Designing a minibinder against a Flavobacteriales ABC transporter ATPase

Target sequence (possibly one domain of the protein): MIVDFNLLDDSSRVWIFQSDKIISDDKIDLIKSELKTFLPNWSSHGKELKCSFEIKFNLFIIIGVDSSVNNASGCSIDTLTNFIFDIQSKTDLNFFNRLAIAYKLNDKTCINSMSKIKEMIKTNEFFSDTIVYNNLVKTKKEYIDAWETLAINSWHKNLFI

Starting binder, 89 residues: QIKLSKARRRLLNSFAEQLAKLEKDLDFEADEALYEALFPIFKDILEQMGMELSDSEFKKLFRRLIRYVRRHRGGDDDDDDDDDDDDDQ

Predicted complex (target, then binder):
Amino acid sequence: MIVDFNLLDDSSRVWIFQSDKIISDDKIDLIKSELKTFLPNWSSHGKELKCSFEIKFNLFIIIGVDSSVNNASGCSIDTLTNFIFDIQSKTDLNFFNRLAIAYKLNDKTCINSMSKIKEMIKTNEFFSDTIVYNNLVKTKKEYIDAWETLAINSWHKNLFI
Amino acid sequence: QIKLSKARRRLLNSFAEQLAKLEKDLDFEADEALYEALFPIFKDILEQMGMELSDSEFKKLFRRLIRYVRRHRGGDDDDDDDDDDDDDQ
Repeated sequence: MIVDFNLLDDSSRVWIFQSDKIISDDKIDLIKSELKTFLPNWSSHGKELKCSFEIKFNLFIIIGVDSSVNNASGCSIDTLTNFIFDIQSKTDLNFFNRLAIAYKLNDKTCINSMSKIKEMIKTNEFFSDTIVYNNLVKTKKEYIDAWETLAINSWHKNLFI
Repeated sequence: QIKLSKARRRLLNSFAEQLAKLEKDLDFEADEALYEALFPIFKDILEQMGMELSDSEFKKLFRRLIRYVRRHRGGDDDDDDDDDDDDDQ
């Protein structure tokens, strides 16, 4: 079943899928429509998952599953992964480019390759207090508390070594 | 040792391709900080797929992936990629 995201328990598991480029509004509408068809039928071992989604900043799809109700299985997670691959083919976006780094500059969300970010560190264009998106968070609580954070508080700190 | 679904193989192949492009721009062996940044990303890919492994096991799989990328980065004809295997196809 699909619920509003705020109704998920804080222990809910989350997956964050970052697009490689800003998602146009018509593609946002397509993605929302596809999610609203997919999530109500998404199940684990024949049982419904209590789940939700958010789309943030025209860039991120966040999927949540309330583990206090029913856990996603390996097959359920493979089904989600294949769904995101289908979204990629319909939108011409890549949600699995893990080397595309999203960050905030002057209140705008920006994306650059990891190699470009390493250059920007050397030229003083990207800093330890630059706001980044830690897509490695695992729970709703971590997503609320630590997803948008400073580079020094995320795995991104390793780029400064 | 880890059995991979078709979806999981697609994800790992996609990441391997990303690493191959990155290796053209950066040298993994000359940039230890890059290796330290890449490992948590690789670990997250596997964890997002529902895999729960020790850090030692994740590191072993990451080293296999890096060896695969370097072999194909060499760009030689050959190679023997038997070890890569295709198992994933």

The site combines hydrophobic target side chains, including W15, F85, F96, L99, M114 and W155, with charged ones, including D78, R98, K118 and K138. All structures and binding outcomes here are computed, not measured.

The binder covers this surface mainly with two helices. At the start of helix 1, binder S5 and R8 engage target D78. Further along, binder L11 rests against target T81, F85 and F96, and binder Q18 hydrogen-bonds to the backbone of target F96 and R98. Helix 2 runs from target I161 and N158, past W155 and R98, to K138 and W15. Every mutation below is in the binder and is made on the running best, which at first is the starting design.

(1) The modeled complex suggests that Q1K leaves binding to the target essentially unchanged. Position 1 is the binder's N-terminal residue, and neither glutamine nor lysine keeps a lasting contact there. The added positive charge apparently finds no partner, and the starting design remains the running best.

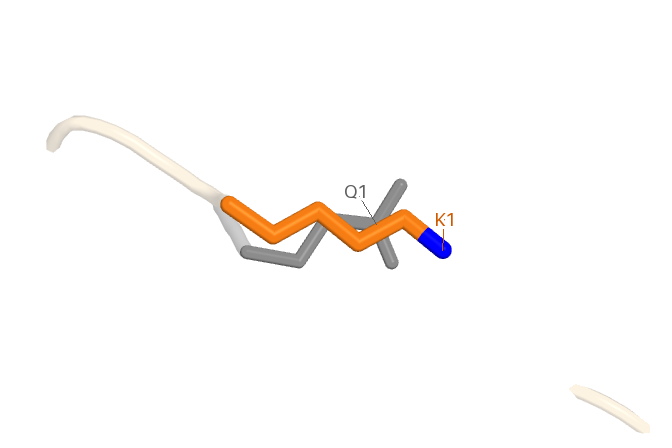
Q1K, with no target residue near enough to draw; close-ups show the old side chain in gray, the new one in orange and target residues in blue. In every panel, a dashed line is a polar contact in that particular model; only those that persist from model to model count as bonds in the text.

(2) After A7V and Q48K together, the predicted affinity for the target is higher. In helix 1, alanine 7 touches target D78 and T81, while the larger valine also reaches N82 and F85, covering more of that target helix. Next door, binder R8 gains a hydrogen bond to the backbone of target G74.

In helix 2, lysine 48 keeps the glutamine's contact and backbone hydrogen bond with target W15. It gives up a hydrogen bond to target R98 and bonds instead to the backbone of target N135 and V137. Lysine's ammonium group is a good donor for backbone carbonyls, which plausibly suits this loop. Either mutation could account for the gain, since neither is tested alone. Both are carried forward in the new running best.

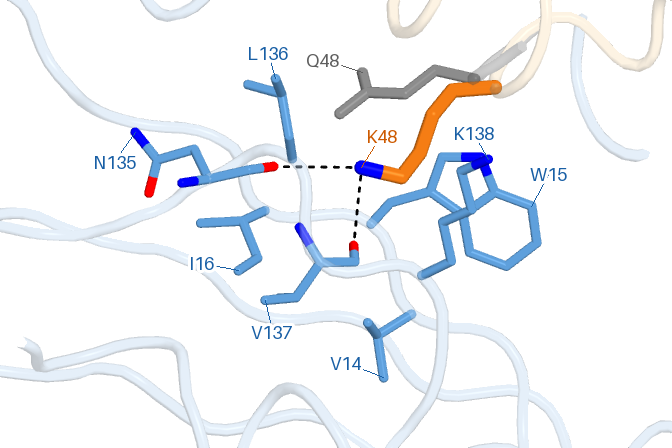
Q48K, with target V14, W15, I16, N135, L136, V137 and K138.

(3) For the R10A, L34F variant, we'd expect binding on par with the running best's. Shortening arginine 10 in helix 1 removes its contact with target F85. In helix 2, leucine 34 only grazes target M114 and K118, and phenylalanine finds no stable contact despite its size. Binder V7 also loses N82 and F85, and R8 its bond to G74. New contacts may compensate, including binder L22 against target S115 and a backbone hydrogen bond between binder A37 and target N158. Neither mutation is kept.

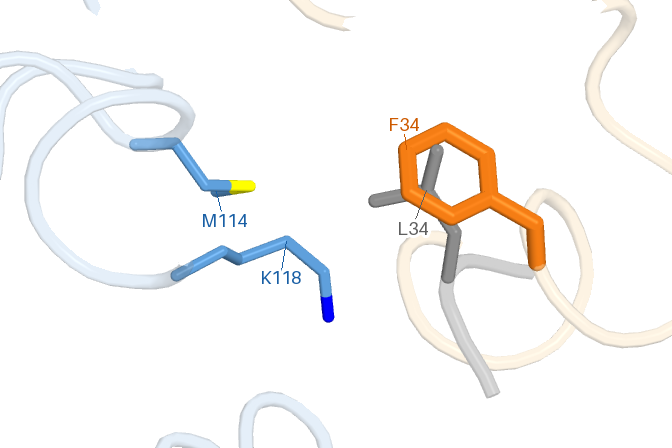
L34F, with target M114 and K118.

(4) As a result of S14I, predicted affinity is neither gained nor lost. Serine 14, in helix 1, just brushes target F96, whereas isoleucine lies against target F85. A hydrophobic side chain is a reasonable partner for an aromatic ring, but binder V7, R10 and L11 already touch this one, so further coverage may add little. Serine stays.

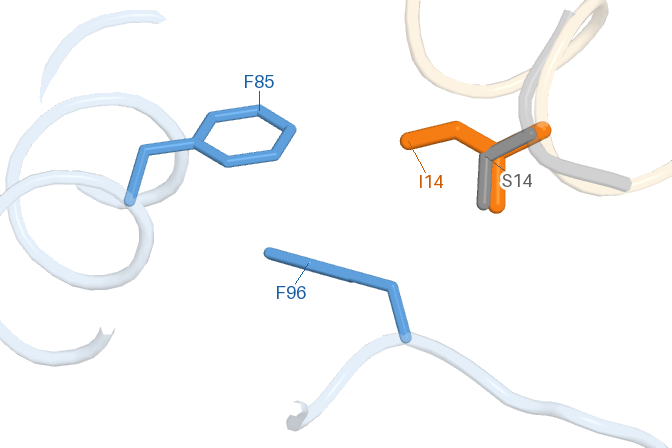
S14I, with target F85 and F96.

(5) It seems from the model that the P40L variant binds the target more strongly than the running best. Proline 40, in helix 2, makes only glancing contact with target L136, and leucine is similarly light against L136 and W155. These direct contacts hardly explain the gain.

A plausible reason lies in the backbone. Proline lacks the amide hydrogen needed for helical hydrogen bonding, while leucine forms helices readily, so helix 2 may now sit better on the target. Consistent with a small shift, the backbone hydrogen bond with target N158 passes from binder E36 to A33, which also settles against that asparagine. P40L joins A7V and Q48K in the running best.

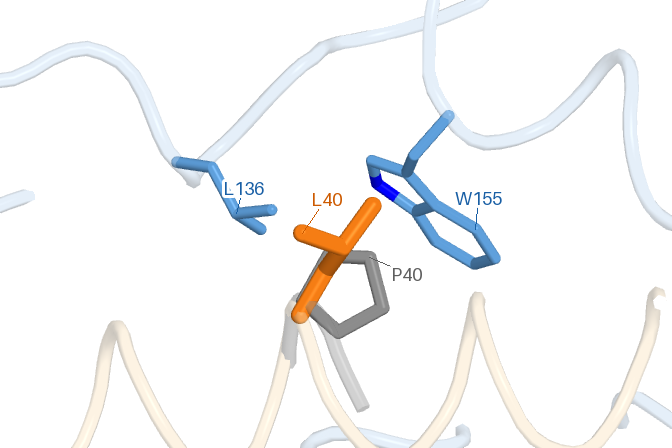
P40L, with target L136 and W155.

(6) Modeling suggests that, upon A33G, the binder retains its affinity. Alanine 33, early in helix 2, has the backbone hydrogen bond with target N158 and nestles against N158 and I161. Glycine loses the bond and scarcely reaches either residue. Its neighbors appear to trade roles: binder E36 replaces A37 against target N158, and binder L34 replaces L38 against target M114. This exchange may absorb the loss, and it suggests that the A33 hydrogen bond is not by itself the source of the P40L gain. Alanine is retained.

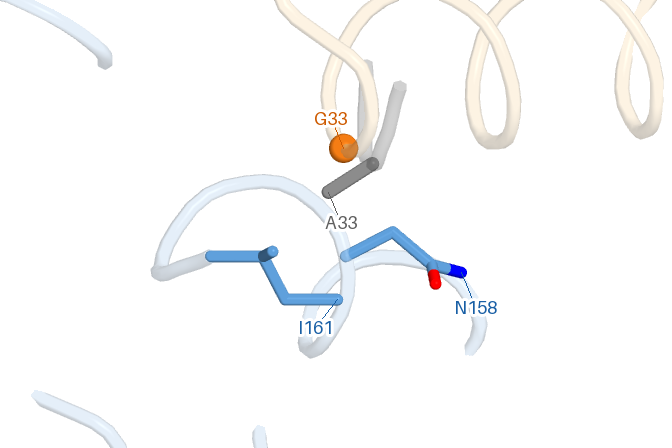
A33G, with target N158 and I161.

(7) In the modeled complex, E47Q makes no appreciable difference to binding. Glutamate 47, late in helix 2, forms a salt bridge with target K138, and neutral glutamine forms a hydrogen bond to the same lysine. Meanwhile binder D44 takes up a salt bridge with K138, and binder K48 leans against it. The target lysine thus still has polar partners, which may be enough. The running best keeps glutamate.

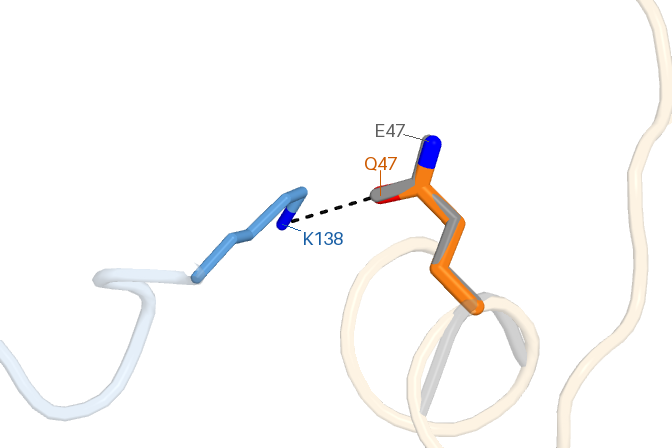
E47Q, with target K138.

(8) After S5T, the computed affinity is about the same. Position 5 lies in the loop leading into helix 1, where serine hydrogen-bonds to target D78. Threonine preserves that bond and adds some close contact with the aspartate. The shared hydroxyl is probably the useful feature, since a methyl group offers a carboxylate little. S5T is not adopted.

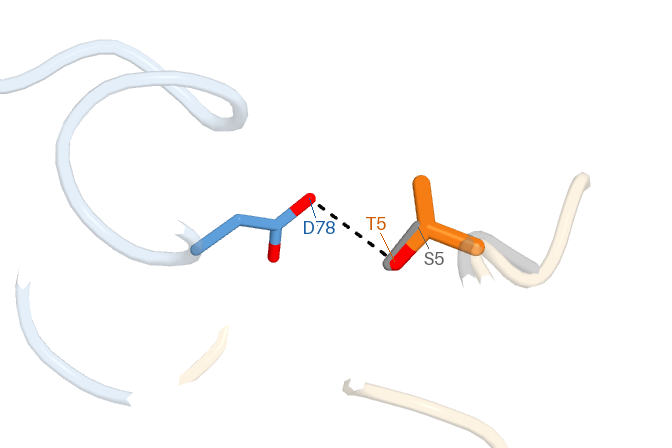
S5T, with target D78.

(9) With A33G and E47Q combined, we'd expect binding to match the running best's. Glycine 33 again loosens the contact with target N158 and I161, and the neighboring binder residues swap as in variant 6. Glutamine 47 hydrogen-bonds to target K138 and rests against it. This time binder D44 gains no salt bridge, so that replacement does not appear necessary for tolerating E47Q. The pair is set aside.

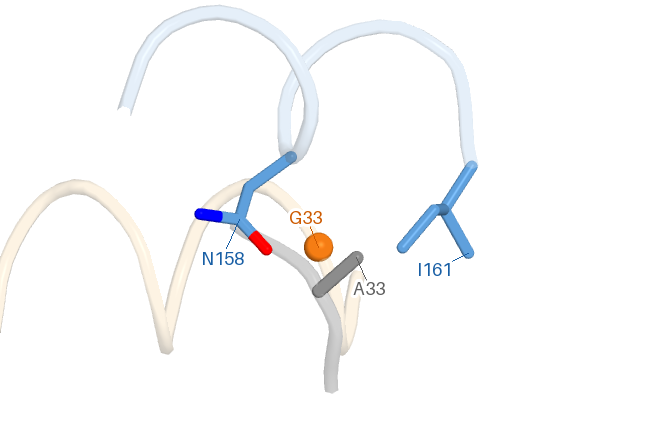
A33G, with target N158 and I161.

(10) S5T together with R9K brings neither a gain nor a loss in predicted affinity. Threonine 5 engages target D78 just as it does alone. Position 9, in helix 1, has no persistent target contact as arginine or lysine, and the exchange conserves its charge. The interface therefore closely resembles that of variant 8, and the running best stands.

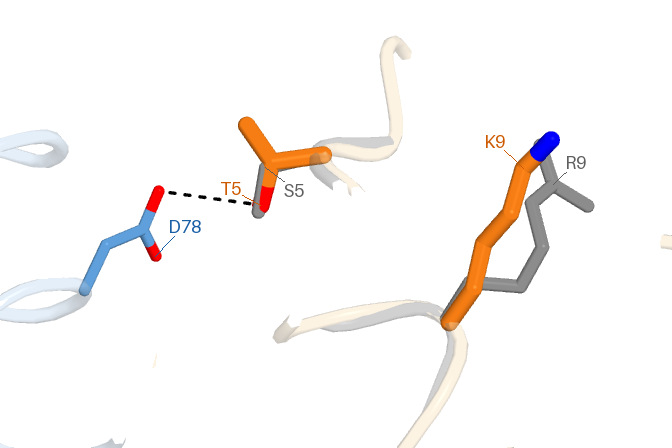
S5T and R9K, with target D78.

(11) The D25E, D31N variant seems, by prediction, to bind about as strongly as the running best. At the far end of helix 1, glutamate 25 reproduces the aspartate's hydrogen bond and contact with target S115, so the extra length is accommodated. In the following loop, asparagine 31 loses the aspartate's salt bridge with target K118 and hydrogen-bonds to the backbone of target I161. An amide can donate a hydrogen bond where a carboxylate cannot, and the new bond may offset the lost ion pair. Both aspartates stay.

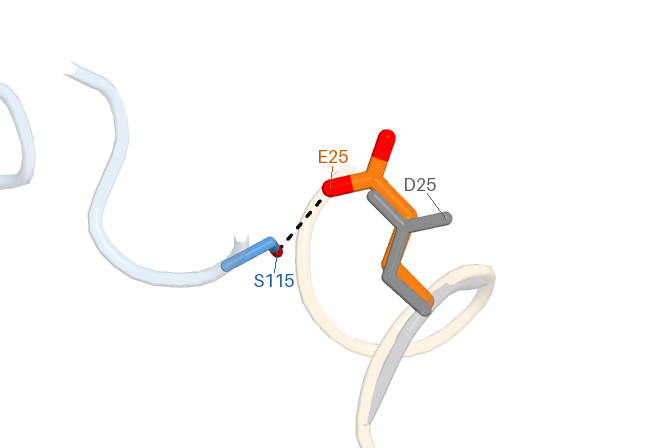
D25E, with target S115.

(12) Modeling suggests that, with Q1K and E47Q, the binder keeps the affinity it has. Lysine 1 still has no steady partner on the target, and glutamine 47 again replaces the salt bridge to target K138 with a hydrogen bond. Binder K48 also touches K138, but this contact appears in several unrelated variants and says little about these mutations. Neither is carried forward.

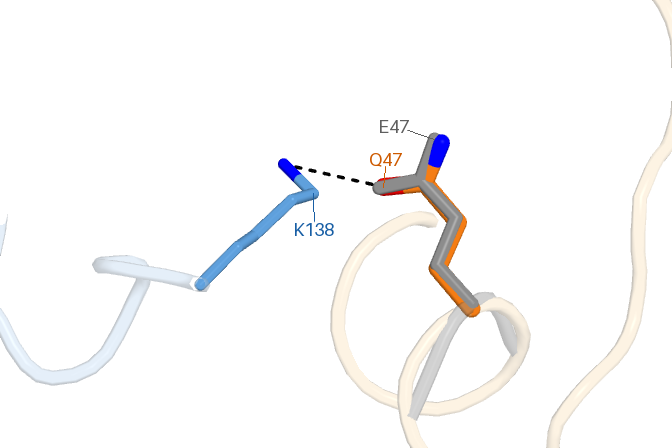
E47Q, with target K138.

(13) S14I, now made on the running best that contains L40, leaves modeled binding where it is. Isoleucine again trades the serine's faint contact with target F96 for a firmer one with F85. Binder R8 loses its hydrogen bond to the target G74 backbone and its close fit against D78. Those losses could cancel a benefit, but variant 4 is level without them, so a simpler reading is that isoleucine adds little. It is not kept.

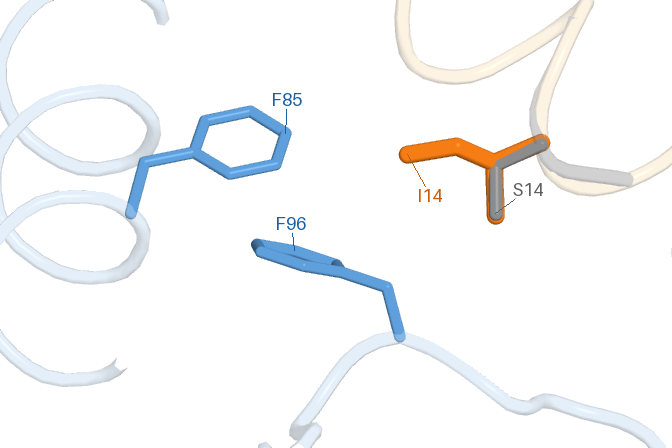
S14I, with target F85 and F96.

(14) After S14I and A33G together, the expected affinity is unchanged. Isoleucine 14 meets target F85, while glycine 33 loses the alanine's hold on target N158 and I161, keeping only a trace of contact with N158. The familiar exchange among helix 2 residues recurs. Each mutation is neutral alone, so there is no need to suppose that a gain in one helix hides a loss in the other. Both are dropped.

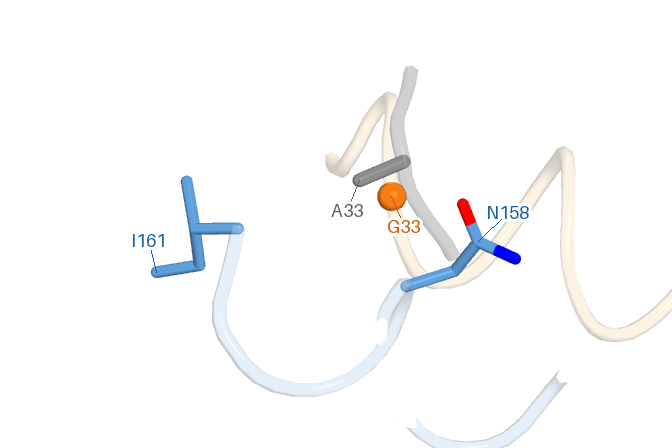
A33G, with target N158 and I161.

(15) For the D31N, I66V variant, we'd expect binding comparable to the running best's. Asparagine 31 again exchanges the salt bridge with target K118 for a hydrogen bond to the target I161 backbone. Position 66, in helix 3, makes no sustained target contact with either side chain. Together with variant 11, this suggests that position 31 can do without its charge. The running best is unchanged.

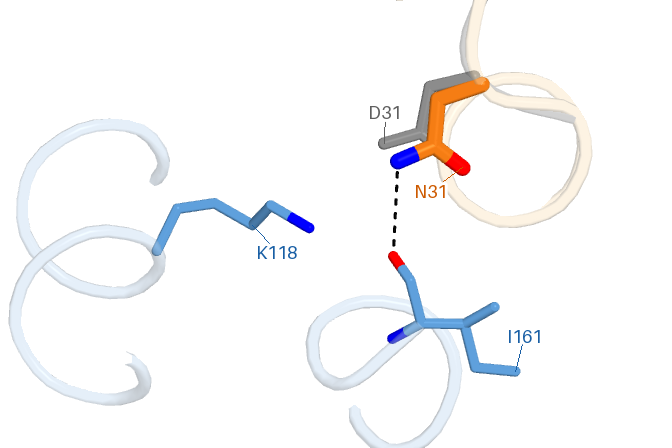
D31N, with target K118 and I161.

The best design overall is variant 5, carrying A7V, P40L and Q48K. It is predicted to bind far better than the starting design, and its interface is modeled with confidence.

Final binder: QIKLSKVRRRLLNSFAEQLAKLEKDLDFEADEALYEALFLIFKDILEKMGMELSDSEFKKLFRRLIRYVRRHRGGDDDDDDDDDDDDDQ

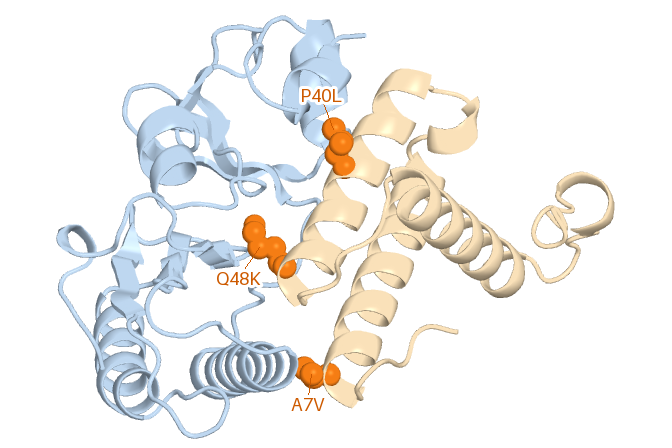
The whole final complex, with the target in pale blue, the binder in pale orange and the side chains that differ from the start as orange spheres.

For this target, the predictions favor two helices with nonpolar centers and polar anchors. In helix 1, binder L11, F15 and L22 cover the stretch from target F85 and F96 to L99 and M114, while Q18 bonds to the target backbone. In helix 2, binder A37, L38, I41 and I45 lie across target W155, M114 and R98, and D44 pairs with R98. Near target D78, the models place a hydroxyl at binder position 5 and an arginine at 8. Apart from position 5, these residues are never varied, so their importance is inferred from contacts alone.

The predicted gains favor leucine over proline at binder position 40, and the combination of a small branched hydrophobe at 7 with a lysine at 48 that reaches the backbone of target N135 and V137. Binder positions 31 and 47 accept either an acid or its amide, and position 33 accepts alanine or glycine. No variant is predicted to weaken binding, so the evidence on what to avoid is limited. It argues against proline at position 40 within helix 2, and against expecting gains from added bulk at 5, 14 or 34 or from changes at positions 1, 9 and 66, which make no steady contact with the target.